Biochemist: This site on a bacterial HIT family protein mixes greasy side chains with charges and exposed backbone. How does a nanobody cover the first while satisfying the rest?

The target is: MYIWAMASVFTRIINRELPAKIFHETDEVIVIADHRPKDRVHLLIIPKTEYRNFYETPPAVLSMLDETVKVVADKLGIHNHFRIVVNNGYGQEVDHIHYHFLSNRGAEKLVFKSES

The starting nanobody is: DVQLVESGGGLVQAGGSLRLSCAASGFTVSDYLMYWGRQAPGKGREWVSGILHDEDITAYAKSVKGRFTISRDNAKNTLYLQMNNLKPEDTALYYCARISDRGWRIAYWGQGTQVTVSS

Structure prediction before any mutation:
């Protein structure tokens, strides 16, 4: 049986039941390193409330994710040098909305908190 | 072919210890997020512990934190779960799992090894 029903892998990370490198976290959002980065900076911006995808996510939550993108860019000093990608169904591997934050600059400012 | 083979289960008295092994073939254990899960009779699957492929960052379910230790031996391509101070509620089928190549989904798991803790 392949189904670990109940909650997404990202929710398990939020609950500290799975390990991740955490870059930023608030009461509503977590930002983690992708475990297979596609660029020198590859972060995932993830709401703590589990919505399946971009299409089903309330606008207020999308606005919060967009504001978090700006926080991440500011922390890395790259306000004009990043890509944001959201995959909706196609290319989406976890049924928990997340933005990919990608850049080839700012990696020297990546400081992660992780609990072991 | 990706294969995961668990071993080391058995019957043990409460307070005892066991070390589970997960022998991996078809891939390199240190390249993937690896984890242990368990399933007790009449219960759903429970997350137990995970180890991130880089920097050896680990996490544990609250019920096992401080008692269980996940580790790997890259030379043997093997994942371990050291279980100390075992309790009857730890009785379950234990299995290891590997995440997908490009994502975060569970892609492979083994058949499991039974752990039975008597009071």

Structural biologist: Every structure and effect on binding here is computed, not measured. Numbering is sequential along each chain, not an antibody scheme. All edits are to the nanobody, each made on the best design so far, the parent sequence.

Biochemist: Briefly, Y32E with Y35W, and binding?

Structural biologist: They greatly impair predicted binding. In the parent, Y32 rests against target R36, and Y35 against target W4 and L18. The variant has no reliable pose, so neither edit can be singled out.

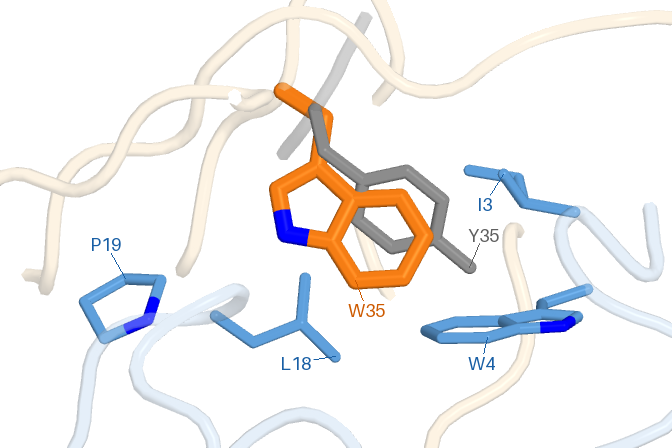
Y35W near target W4, L18 and P19, with the old side chain gray, the new one orange and target residues blue. Only one of the repeated predictions is pictured each time, with dashes for its possible hydrogen bonds; the discussion ignores those that don't recur across predictions.

Biochemist: Should I worry about G103L with I106R?

Structural biologist: Yes, binding is predicted to worsen. The G103 backbone hydrogen-bonds to target H35, and I106 lies against target W4. Leucine may crowd the loop, or arginine may suit that ring less well, but the variant's placement is uncertain.

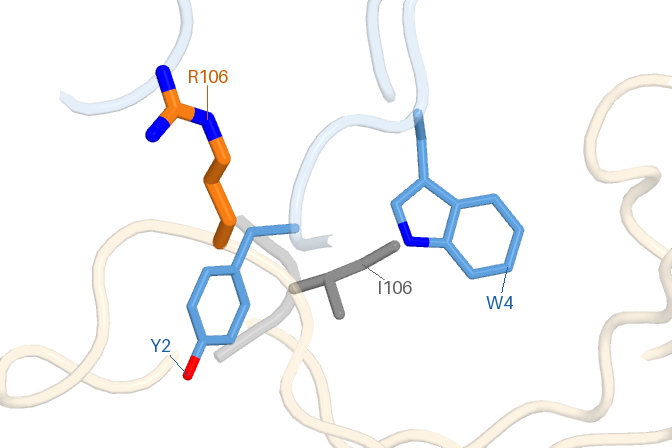
I106R, laid onto the parent's pose, near target Y2 and W4.

Biochemist: Would H53S with A59V be preferred over the parent sequence?

Structural biologist: No, the parent is predicted to bind far better. H53 contacts target H35, and A59 fits against target L18 and P19. Losing a ring or overfilling a tight spot could be responsible, though there is no dependable new pose to tell.

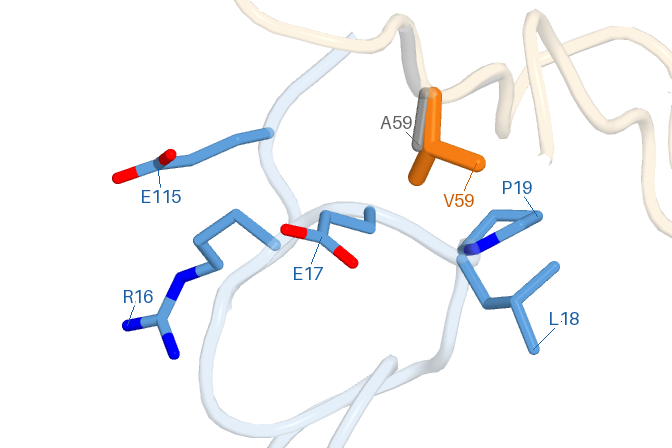
A59V, laid onto the parent's pose, near target E17, L18 and P19.

Biochemist: What does I99F do to binding?

Structural biologist: It strengthens predicted binding. In CDR3, I99 only grazes target H35, whereas phenylalanine reaches target V9. The larger ring probably covers this nonpolar surface better, and binder D101 also gains a salt bridge to target R36. I99F joins the parent sequence.

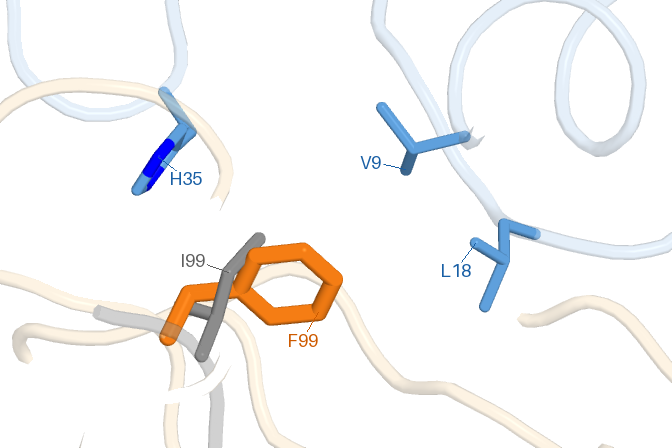
I99F near target V9, L18 and H35.

Biochemist: How does D54N with I57F fare against the parent?

Structural biologist: It fares worse in the prediction. In CDR2, neutral asparagine gives up D54's salt bridge to target K21. I57 touches target P19 and K21, while phenylalanine keeps only K21. Either loss could matter.

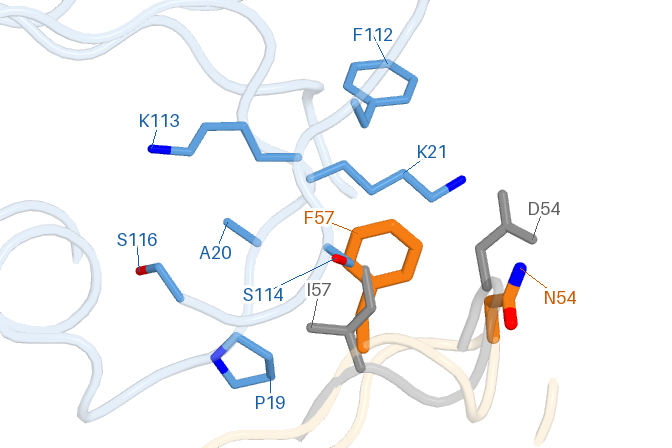
I57F and D54N near target P19, A20 and K21.

Biochemist: In short, S100T with W104N?

Structural biologist: They severely impair modelled binding. W104 fills a largely hydrophobic pocket that includes target V9, F10, I13, I32, L44 and V94, and hydrogen-bonds to target D34. Asparagine merely brushes target E93 and V94, while threonine loses S100's faint contacts. The nanobody shifts, and the bridge to target K21 breaks. Emptying the pocket is the likely cause, though the edits aren't separated.

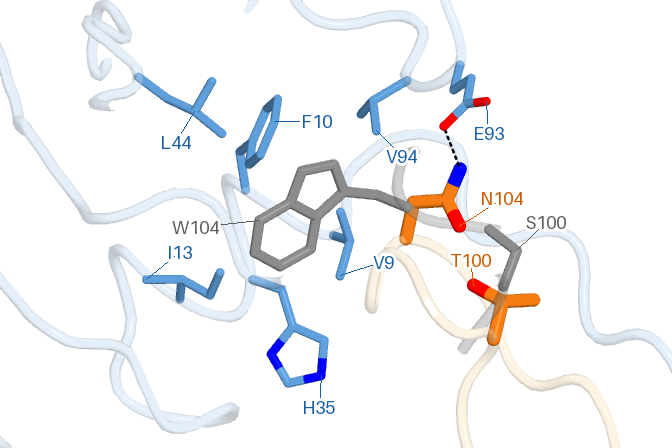
W104N and S100T near target V9, F10, I13, L44 and V94.

Biochemist: Is R102M with R105V cause for concern?

Structural biologist: No, predicted binding stays about the same. Methionine removes a positive charge near target K38 but makes little contact, and valine loosens R105's contact with target E93. The effects may be small or may cancel. The parent stays.

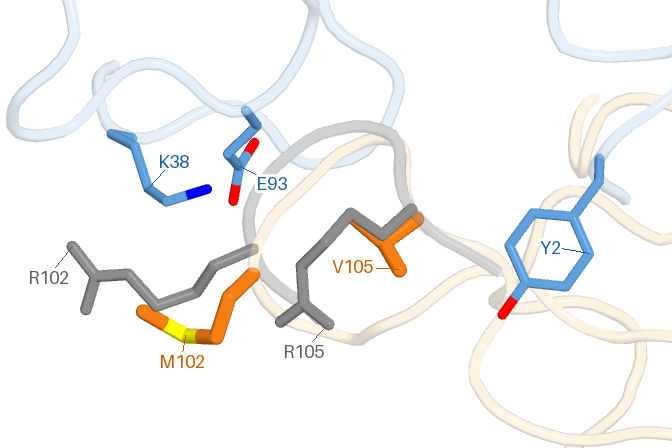
R105V and R102M near target Y2, K38 and E93.

Biochemist: Would F99I with S100G be preferred for engaging the target?

Structural biologist: No, the parent is expected to bind far better. Position 99 trades target V9 for H35, G100 only skims target H35, and the salt bridges to target K21 and R36 both disappear. Beyond undoing I99F, the pair may loosen CDR3 through glycine's flexibility.

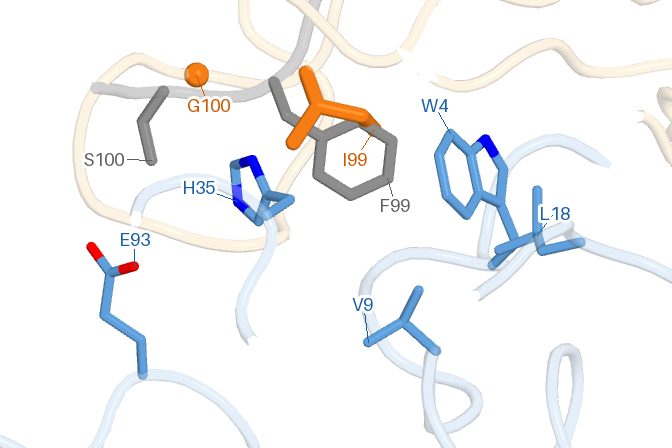
F99I and S100G near target V9, H35 and E93.

Biochemist: What does R105E do?

Structural biologist: Nothing notable; computed binding holds steady. Arginine leans on target E93, while glutamate finds no lasting partner. Tolerance of a charge reversal suggests this side chain contributes little. The edit isn't kept.

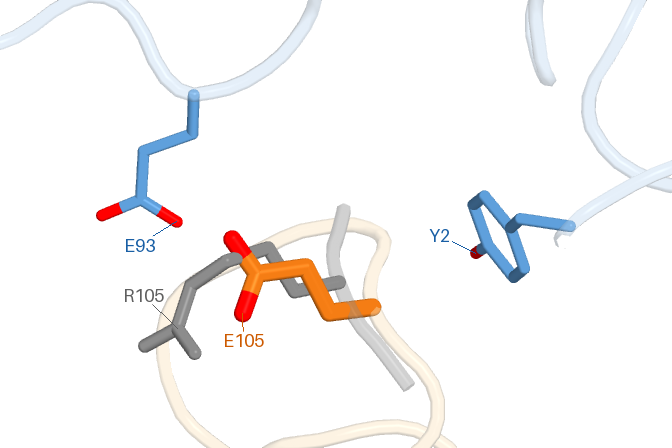
R105E near target Y2 and E93.

Biochemist: How does Y35E with I57T compare with the parent sequence?

Structural biologist: It is predicted to fare far worse, and cannot be placed with confidence. Threonine offers less nonpolar surface where I57 meets target P19 and K21. Y35 has no stable target contact in this parent, but a charge so near the hydrophobic patch may be costly.

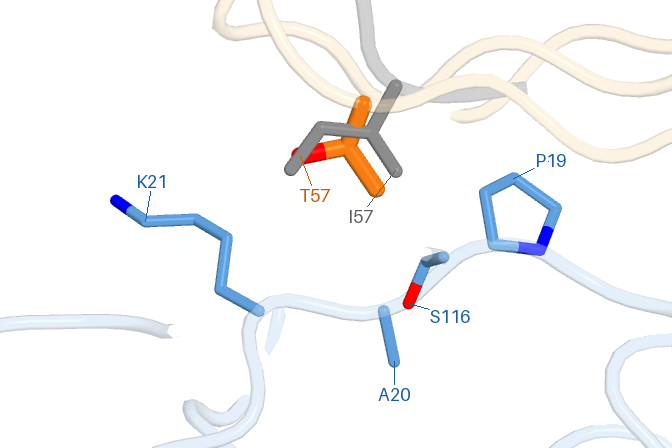
I57T near target P19, A20 and K21.

Biochemist: Briefly, L52P with D54L, and binding?

Structural biologist: They sharply impair predicted binding. L52 lies along target P19, A20 and K21, and D54 pairs with that lysine. Proline could distort CDR2, and leucine cannot form a salt bridge, but no trustworthy pose confirms either explanation.

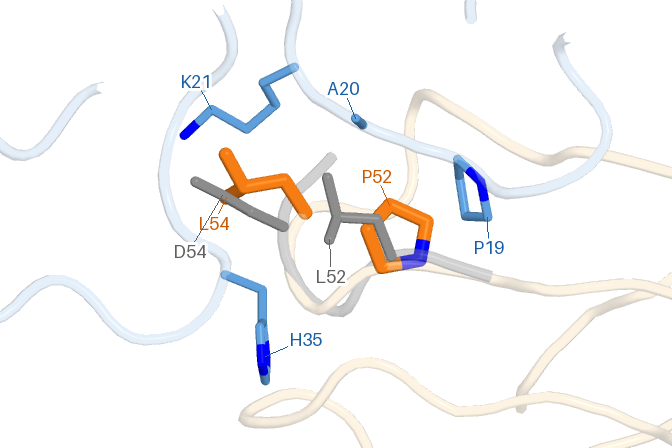
L52P and D54L near target P19, A20, K21 and H35.

Biochemist: Should I worry about E55G with R102Y?

Structural biologist: No, they are expected to enhance binding. R102 holds a like charge near target K38, whereas tyrosine settles against that lysine. E55 hardly reaches target K21, and glycine makes no consistent contact. Binder H53 gains a hydrogen bond to the target H35 backbone, and the D101 backbone gains one to target R36. Replacing repulsion with packing plausibly helps, though glycine may contribute. Both edits carry forward.

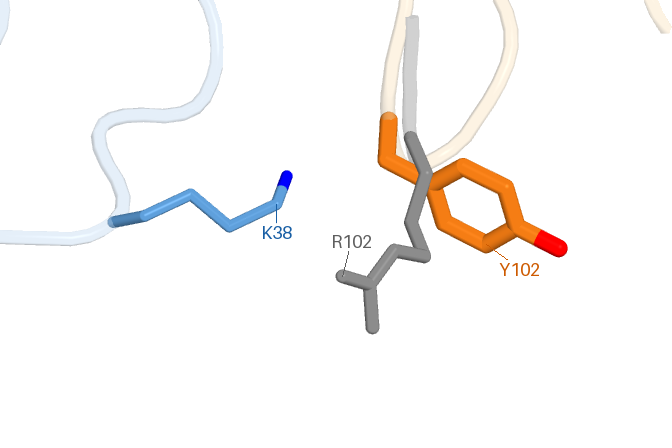
R102Y near target K38.

Biochemist: Would Y32D with D101A be preferred over this parent?

Structural biologist: No, the parent binds better in the prediction. D32 gains a salt bridge to target R36, while A101 loses one and keeps the backbone hydrogen bond. That arginine may prefer a ring alongside a carboxylate to a relocated carboxylate alone. Binder W47 also loses contact with target W4.

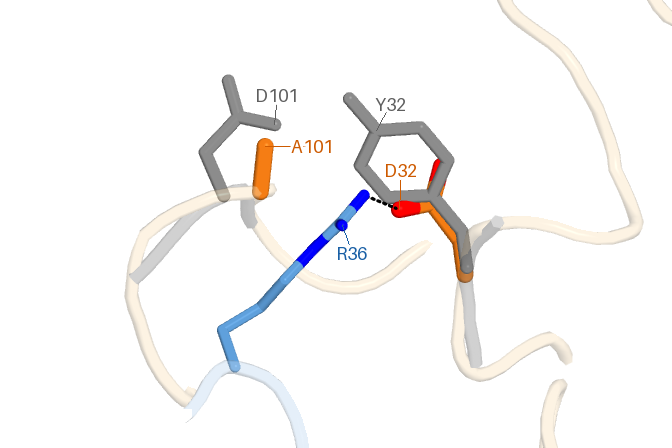
D101A and Y32D near target R36.

Biochemist: What does L33F do to binding?

Structural biologist: It greatly weakens modelled binding. In CDR1, leucine sits on target P19, but phenylalanine meets target H35 instead. Binder H53 loses its hydrogen bond there, Y35 leaves target W4, and I57 leaves target K21. The ring seems to fit poorly among these neighbours.

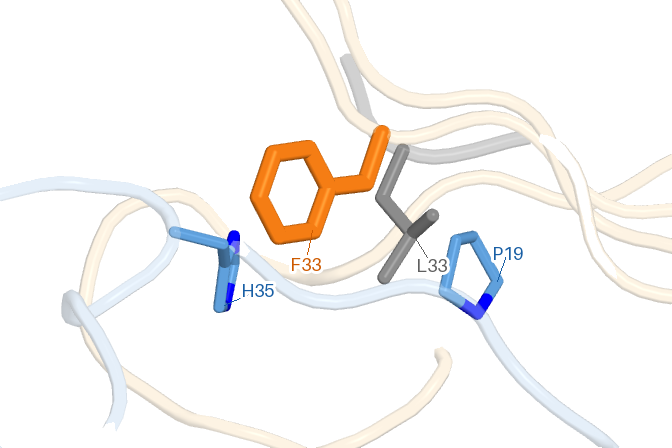
L33F near target P19 and H35.

Biochemist: How does L33F with Y35F fare?

Structural biologist: It is predicted to fare better. F33 now spans target L18, P19 and H35, while F35 keeps tyrosine's contact with target W4. Binder K62 gains a backbone hydrogen bond to target E17, although D101 loses its salt bridge. Only a hydroxyl distinguishes this variant from the previous one, so removing it may let the rings settle together. Y35F alone is untested. Both edits are kept.

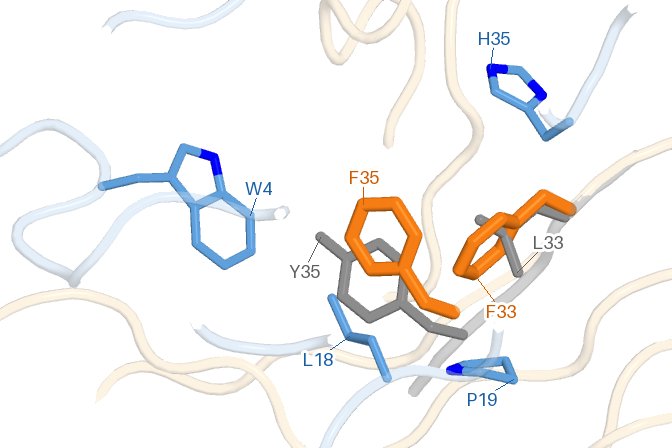
L33F and Y35F near target W4, L18, P19 and H35.

Biochemist: In short, D31E and binding?

Structural biologist: No appreciable effect is predicted. Either residue hydrogen-bonds to target R36 through its backbone, so side-chain length probably matters little. The parent stays.

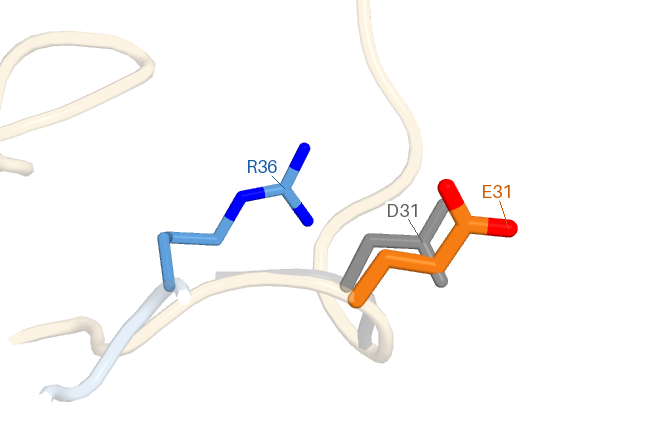
D31E near target R36.

Biochemist: Which design comes out best overall?

Structural biologist: The one carrying L33F, Y35F, E55G, I99F and R102Y. It is predicted to bind far better than the start, with a confidently modelled interface.

Its sequence is: DVQLVESGGGLVQAGGSLRLSCAASGFTVSDYFMFWGRQAPGKGREWVSGILHDGDITAYAKSVKGRFTISRDNAKNTLYLQMNNLKPEDTALYYCARFSDYGWRIAYWGQGTQVTVSS

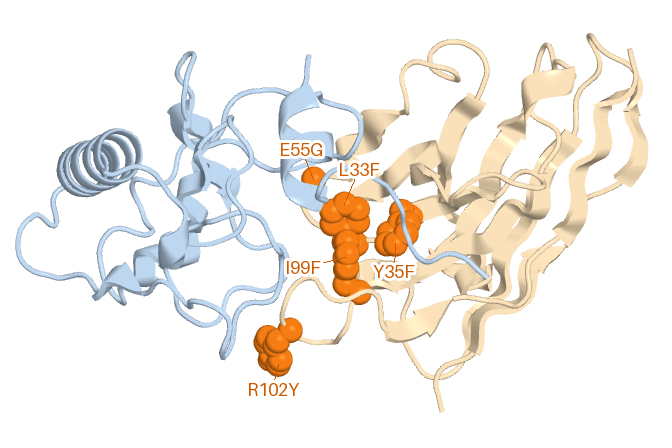
The final complex, with the target pale blue, the binder pale orange and side chains that differ from the start as orange spheres.

Biochemist: So what does this target want from a binder?

Structural biologist: The predictions favor an aromatic core: W104 in the hydrophobic pocket, F33 and F99 against target H35, and F35 and W47 on target W4. Compact nonpolar side chains at binder 52, 57 and 59 surround target P19. At the charged edge, they favor acidic D54 for target K21, Y32 with D101 around target R36, and a neutral ring at 102 beside target K38. Binder H53 and the G103 backbone add hydrogen bonds to target H35.

Binder positions 31 and 105 appear tolerant. The predictions argue against a small polar residue at 104, neutralizing 54, proline at 52 and charge at 35 or 106, though each of those warnings comes from paired edits. Added bulk must also suit its neighbours: F33 is favored beside F35, but not beside Y35.